The target is a POTRA domain-containing protein from Alphaproteobacteria, and the binder is a 120-residue nanobody.

Target sequence: MVMRTWIAVVLAGLWFTAPTMAQNTASSGQPPVVQSAKQVKVEGFRNARFGMTEAQVRDAIGKDFKLSGDAIQKLEDPTERTSALIVKVNDLLPDSGPAVVAYLLGYKSKKLFRVNVIWGQEIGSPTKPQQIVGTANSLRNYLVAQGYRQEGLILNQSLGPDNILVFQGTDQQGRLTELVLGILKKPPAQPDAQPEIAGASLRLSYVEKPAEPDIYRVPGGF

Starting nanobody: QVKLQQSGGGLVQPGGSLRLSCAASESLNILESMGWYRQAPGNQRELVATISSGGVTNYADSVKGRFTISRDNAKNTVYLQMNNLEPGDTAVYYCNLRRLRLSGGVSDYWGQGTQVTVSS

Structure prediction before any mutation:
């Protein structure tokens, strides 16, 4: 785990703040106008925004993907006692293949509090593992440039032998974006060879209140 | 809780055919897929074929072109048509329902298993 810190240091240098600011200052001949650093706002996913009702999320899905009616399935989670609107969307990125987009409505509020986008083996997709990894890398490069808080930013942290936290960042209000890559391995063809990749799954999450999600929890006193 | 009831199986000569069935107690939703796994004595359970709620299929390389997975939505039943059976196909076959959990990970539900034996 500690042995991966040099990769995180290299990626921290990709925040792009120093060269752009220095070049702008040097080129103008006048004192540069002080501009706020770009700051991402994790408000939801595309037209669906946290705090929307089910009807508003259905409308956003229609605007984003031209899907309506039976193309949008509503499911209940009996453990968290939340509900979700679920759609399938192809190629959210070039060659990313099919994805499931889940819009989670809170236990108490009945309003959008989380969006999950899921690719690969977890959704039974035939998309090749290499394409899933390529999508993860493309998303990480995109997310790094969006102005997340530098404090608490995580890039490519191992979560064990099969899972990589490719990206985790928060906006100024503590709303979370998270990208997790799962790798399914199979035994190597020879005992001393590296394990072969049998599959991959990728999950992108947007979370309004990561420390206090709107889900059912067993009351205290046990 | 979903229940999976399997039927089919048995003894067949090499080159023969069998059809396995698995009835689910509930219809599949968009987060669920069904499939078949098999386990020979002394081996780990291995994937044979899957079918998503939208009908997308996936096969293990060892069975491609010989096995076909299909679904009858009206009966909530998944079928595995096994053609050109080989002695290496001998195993207990398990029906699986895989449910994607919205919080992360998957849940697997298993049928009771059915023996397929391919011998001369």
């Amino acid at each position: 785990m500690v042995m991966r810190t040099w990769i995180a240091v290299v990626l921290a240098g990709l925040w792009f703040t120093a060269p752009t600011m220095a070049q702008n200052t040097a080129s103008s001949g006048q004192p540069p106008v002080v501009q706020s650093a770009k700051q991402v706002k994790v408000e939801g996913f595309r037209n669906a925004r946290f705090g929307m009702t089910e009807a508003q999320v259905r409308d956003a899905i229609g605007k984003d993907f031209k899907l309506s009616g039976d193309a949008i399935q509503k499911l209940e989670d009996p453990t968290e006692r939340t509900s979700a609107l679920i759609v399938k969307v192809n190629d959210l990125l070039p060659d990313s293949g099919p994805a499931v987009v889940a819009y989670l409505l809170g236990y108490k509020s009945k309003k959008l509090f989380r969006v999950n986008v899921i690719w690969g083996q977890e959704i039974g997709s035939p998309t090749k593992p290499q394409q899933i990894v390529g999508t993860a890398n493309s998303l990480r490069n995109y997310l790094v440039a969006q102005g997340y808080r530098q404090e608490g930013l995580i890039l490519n942290q191992s979560l064990g032998p099969d899972n990589i936290l490719v990206f985790q960042g928060t906006d100024q209000q503590g709303r979370l974006t998270e990208l997790v890559l799962g790798i399914l391995k199979k035994p190597p063809a020879q005992p001393d060879a590296q394990p072969e990749i049998a599959g991959a799954s990728l999950r992108l999450s947007y979370v309004e209140k990561p420390a206090e999600p709107d889900i059912y929890r067993v009351p205290g006193g046990f | 809780q979903v229940k999976l009831q399997q039927s089919g199986g048995g003894l067949v000569q090499p080159g023969g055919s069998l059809r396995l069935s698995c009835a689910a107690s509930e219809s599949l939703n968009i987060l669920e897929s069904m499939g078949w796994y098999r386990q020979a004595p002394g081996n780990q359970r291995e994937l044979v074929a899957t079918i998503s709620s939208g009908g997308v299929t996936n096969y293990a390389d060892s069975v491609k072109g010989r096995f076909t997975i299909s679904r009858d939505n009206a009966k909530n039943t998944v079928y595995l048509q096994m053609n050109n059976l080989e002695p290496g196909d001998t195993a207990v076959y398990y029906c699986n329902l895989r449910r994607l959990r919205l919080s992360g990970g998957v849940s697997d539900y298993w049928g009771q298993g059915t023996q397929v034996t391919v011998s001369s």

Residues are numbered sequentially along each chain, with no antibody numbering scheme. The site on the target is a stretch of strands and neighboring loops, mixing hydrophobic residues such as L75, I86 and L104 with charged ones such as D77, E80, E122 and R203. All structures and binding effects here come from computation, not measurement. Each variant is built on and compared with the working design, the best one so far.

## Variant 1: I30T

Problem: What does I30T in CDR1 do to predicted binding?

Solution: It weakens it. The binder's I30 rests against target Q73, I86 and K88, and its backbone hydrogen-bonds to Q73. Threonine is smaller and more polar, so it probably covers this patch less well. The variant has no reliable placement on the target, and I30 stays.

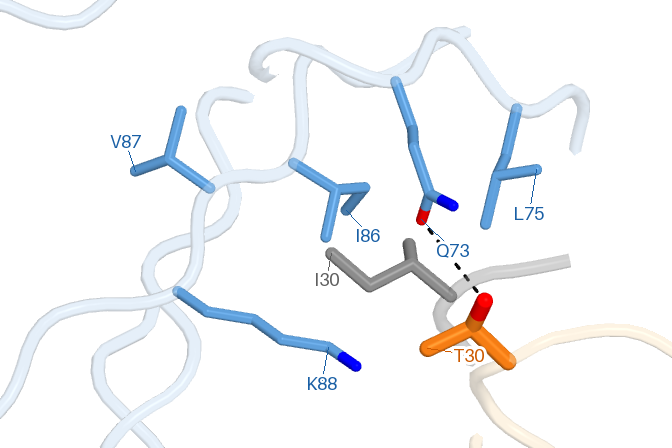
I30T near target Q73, I86 and K88, with the old side chain gray, the new one orange and target residues blue. Each close-up shows one of several predicted models, with close polar atoms joined by dashes; the text goes by what most predictions agree on, which may be fewer bonds.

## Variant 2: G105K

Problem: Is G105K in CDR3 likely to harm binding?

Solution: Yes, it is predicted to be harmful. The binder's G105 only grazes target E122 and R203. Lysine might pair with the glutamate, but no dependable pose emerges. Perhaps the loop needs glycine's flexibility, or R203 repels the added charge.

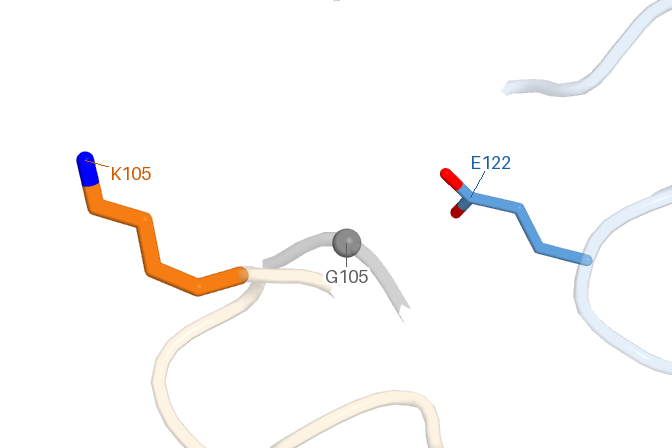
G105K beside target E122.

## Variant 3: S103R

Problem: Is predicted binding preserved, improved or reduced following S103R in CDR3?

Solution: Improved. Serine just brushes target E80 and R203. Arginine forms a salt bridge with E80 and lies against L104, R114, P213 and I215, apparently putting both its charged tip and its long stem to use. The pose shifts, bringing binder I30 against target V100 and binder L102 against target A102. S103R joins the working design.

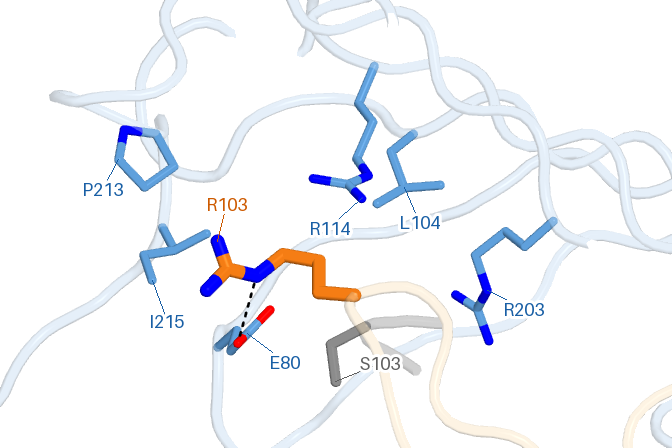
S103R among target E80, L104, R114, R203, P213 and I215.

## Variant 4: L31F

Problem: What does L31F in CDR1 do to modelled binding?

Solution: It weakens it sharply. The binder's L31 nestles against target L75 and I86. Phenylalanine is also hydrophobic, but its larger, rigid ring may not fit there, and the complex can no longer be placed with confidence. Leucine stays.

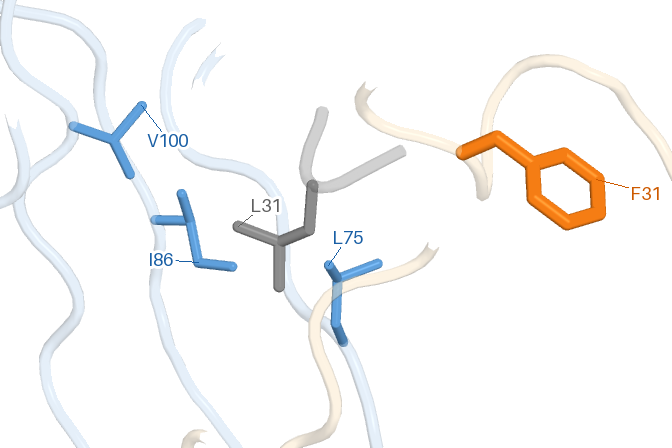
L31F laid onto the earlier design's pose, near target L75, I86 and V100.

## Variant 5: L102T

Problem: Is L102T in CDR3 likely to harm binding?

Solution: Yes, the predicted harm is large. The binder's L102 contacts target A102 and L104, while its backbone hydrogen-bonds to N116 and R203. Short, polar threonine probably cannot fill the same space. No convincing pose remains, and the swap is dropped.

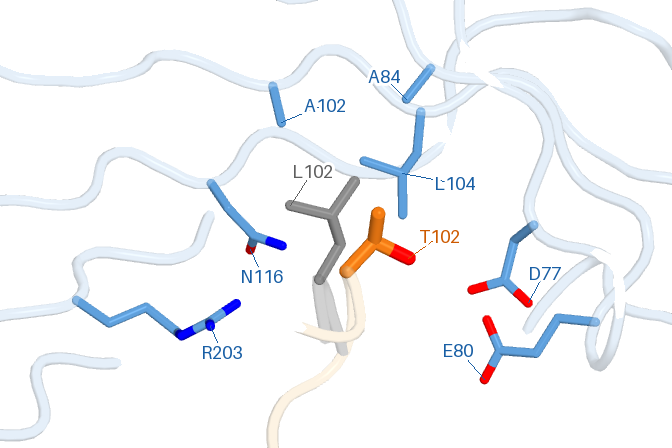
L102T near target A102, L104, N116 and R203.

## Variant 6: S52T, R103G and V106Y

Problem: Is predicted binding preserved, improved or reduced following S52T in CDR2 with R103G and V106Y in CDR3?

Solution: Reduced. Beforehand, binder S52 skims target G124 and binder V106 has no steady partner. Glycine at 103 removes the side chain that pairs with target E80, a plausible reason why the pose becomes uncertain, though the three swaps cannot be separated here. None is kept.

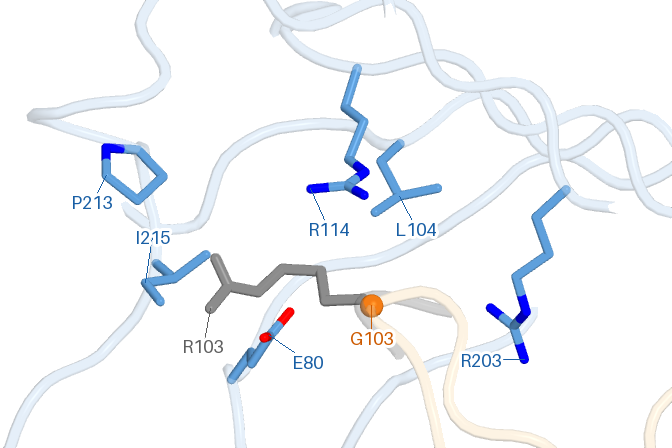
R103G near target E80, L104, R114 and I215.

## Variant 7: L100P

Problem: What does L100P in CDR3 do to predicted binding?

Solution: It weakens it greatly. The binder's L100 leans on target I118 and E122. Proline has less reach and constrains the backbone, either of which could explain the lack of a trustworthy pose. L100 stays.

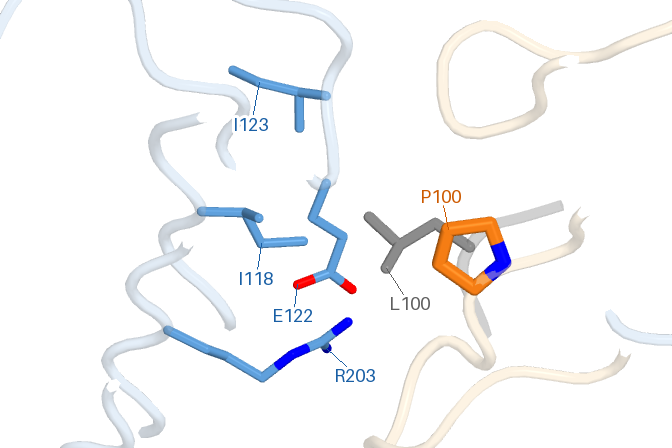
L100P near target I118 and E122.

## Variant 8: L100A, R103L and G104S

Problem: Are L100A, R103L and G104S, together in CDR3, likely to harm binding?

Solution: Yes, severely so in the prediction, with no reliable pose. Alanine trims the side chain that meets target I118 and E122, leucine cannot form a salt bridge with target E80, and serine replaces a glycine that grazes target R203. No single swap can be blamed, and all are discarded.

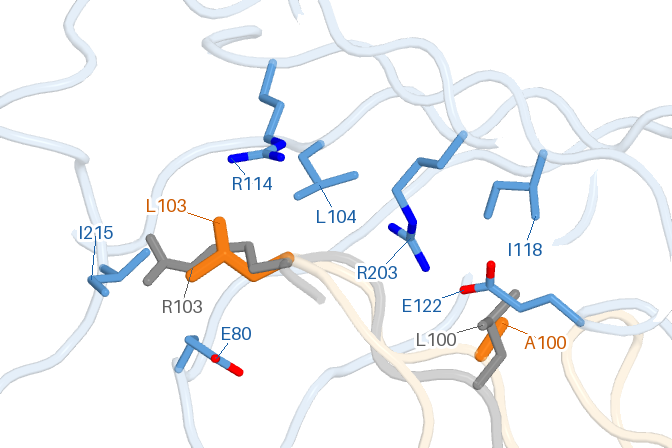
R103L and L100A near target E80, L104, I118 and E122.

## Variant 9: V106Y

Problem: Is predicted binding preserved, improved or reduced following V106Y alone?

Solution: Improved. Valine has no lasting contact, and tyrosine only brushes target E122. Elsewhere, however, binder R101 gains a salt bridge with target D77, so the benefit may come indirectly from how CDR3 settles. V106Y is carried forward, showing that a useful swap can hide in a losing combination such as variant 6.

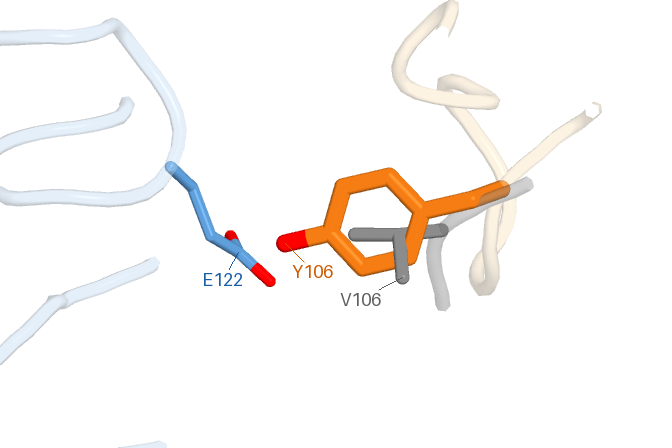
V106Y beside target E122.

## Variant 10: E32D

Problem: What does E32D in CDR1 do to predicted binding?

Solution: Nothing notable; it holds about steady. Neither acidic side chain keeps contact with the target. Binder S52 gains a hydrogen bond to the backbone of target G124, while binder L31 loses target I86 and binder R101 loses its backbone hydrogen bond to target R203. These changes may roughly cancel. The working design is unchanged.

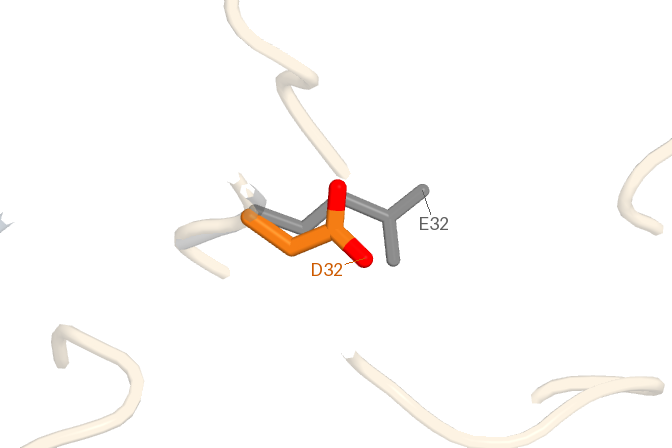
E32D, with no target residue close enough to draw.

## Variant 11: E32D, N58K and G104Y

Problem: Is combining E32D with N58K in CDR2 and G104Y in CDR3 likely to harm binding?

Solution: No, it is predicted to help. Binder K58 reaches a hydrogen bond with target Q121, where the shorter asparagine has no steady contact. Binder D32 stays clear of the target, and Y104, like the glycine before it, only skims target R203.

Binder L102 gains contact with target L75, E76 and D77 and loses target A102. The backbone hydrogen bonds from binder R101 and L102 to target R203 also go. The lysine is an appealing explanation for the gain, but it is never tested alone. All three swaps enter the working design.

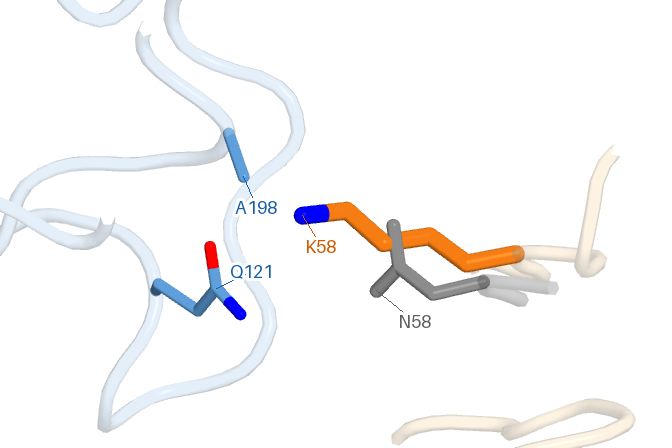
N58K near target Q121 and A198.

## Variant 12: S52T

Problem: Is predicted binding preserved, improved or reduced following S52T alone?

Solution: Reduced. Binder S52 now sits against target G124, and threonine does the same. The contacts do not explain the decline. Serine stays.

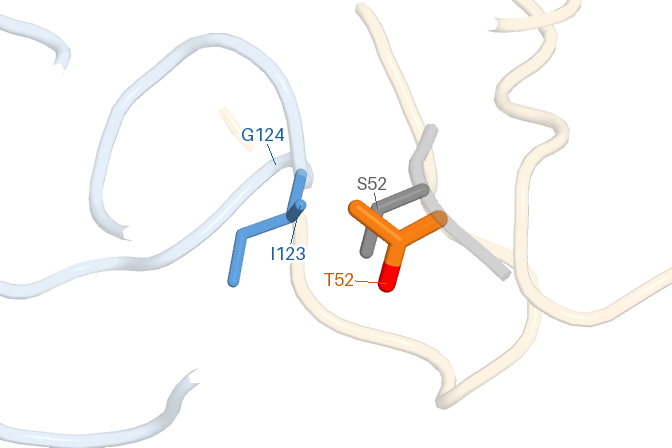
S52T beside target I123 and G124.

## Variant 13: I30A, L100T and R103N

Problem: What do I30A, L100T and R103N together do to modelled binding?

Solution: They weaken it substantially, and the pose shifts. Binder A30 trades isoleucine's packing against target Q73 for a backbone hydrogen bond. Binder T100 still meets target E122 and adds a hydrogen bond to its backbone. Binder N103 hydrogen-bonds to target E80, but gives up arginine's salt bridge, its contacts with L104, F113, R114 and I215, and its backbone bonds to N116 and R203.

Binder L28, N29 and L31 find new contacts, yet L31 and L102 both leave target L75, and R101 loses its salt bridge to target D77. The new hydrogen bonds seem a poor return for the lost packing and charge pairs. The set is dropped, with no single swap isolated as the cause.

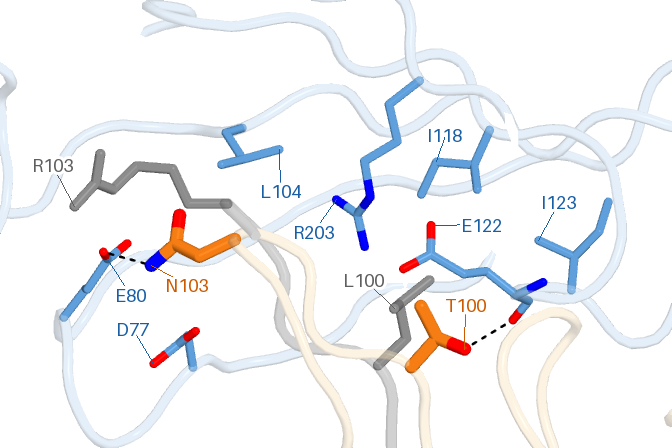
R103N and L100T near target D77, E80, L104 and E122.

## Variant 14: L100F

Problem: Is L100F likely to harm binding?

Solution: Yes, a large loss is predicted. Binder L100 lies against target E122, and with phenylalanine no credible pose is found. Since variants with proline, alanine or threonine here also fare badly, the latter two alongside other swaps, leucine's particular size and shape seem to matter. It stays.

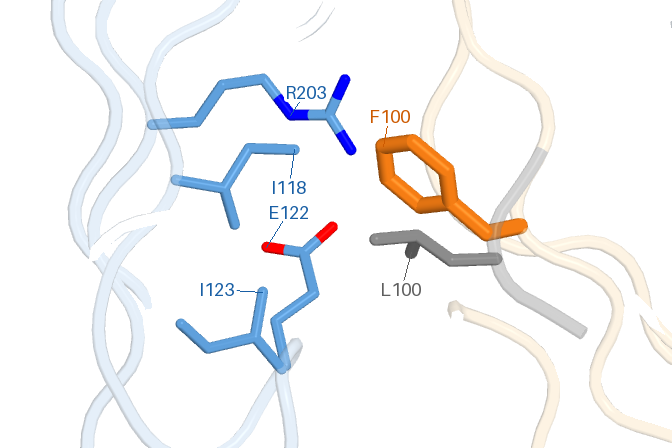
L100F near target I118, E122, I123 and R203.

## Variant 15: L102Y

Problem: Is predicted binding preserved, improved or reduced following L102Y?

Solution: Greatly reduced. Binder L102 is now surrounded by target L75, E76, D77, S83, A84 and L104, with a backbone hydrogen bond to N116. Tyrosine leaves the placement unresolved. Given threonine's earlier result, this looks like a snug spot that suits a medium-sized aliphatic side chain. Leucine is retained.

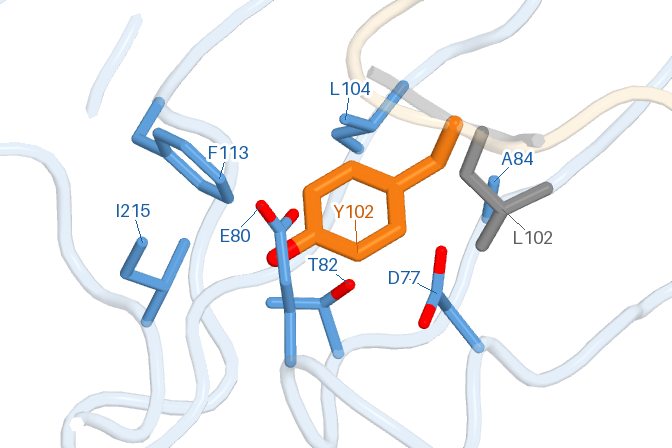
L102Y laid onto the earlier design's pose, near target D77, E80, A84 and L104.

## What this target wants

The best design overall is variant 11, carrying E32D, N58K, S103R, G104Y and V106Y. Its predicted binding is far better than the starting nanobody's, though confidence in the modelled interface is only moderate.

Final nanobody: QVKLQQSGGGLVQPGGSLRLSCAASESLNILDSMGWYRQAPGNQRELVATISSGGVTKYADSVKGRFTISRDNAKNTVYLQMNNLEPGDTAVYYCNLRRLRLRYGYSDYWGQGTQVTVSS

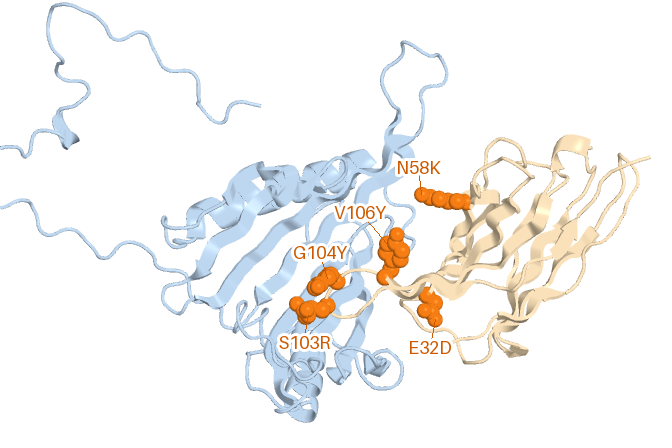
The final complex, with the target pale blue, the binder pale orange and the side chains that differ from the start as orange spheres.

The predictions favor an interface carried by CDR3. They prefer leucine at binder position 100, against target E122, and at 102, among target L75, A84 and L104. Arginine at binder 103 pairs with target E80 and covers nearby hydrophobic residues, despite sitting close to the like-charged target R114. Binder R101 pairs with target D77, and tyrosine at binder 106 appears to help despite little direct contact.

Around this core, the predictions favor aliphatic I30 and L31 in CDR1, facing target Q73 and L75, and a small serine at binder 52 beside target G124. Binder K58 reaches target Q121, though it shares its credit with the swaps that accompany it.

The predictions argue against aromatic rings at binder 31, 100 and 102, threonine at 30, 52 and 102, proline at 100, lysine at 105, and combinations that remove R103. In these models, the gains come from positions that start with little contact, while the leucines already fitted to the target are best left alone.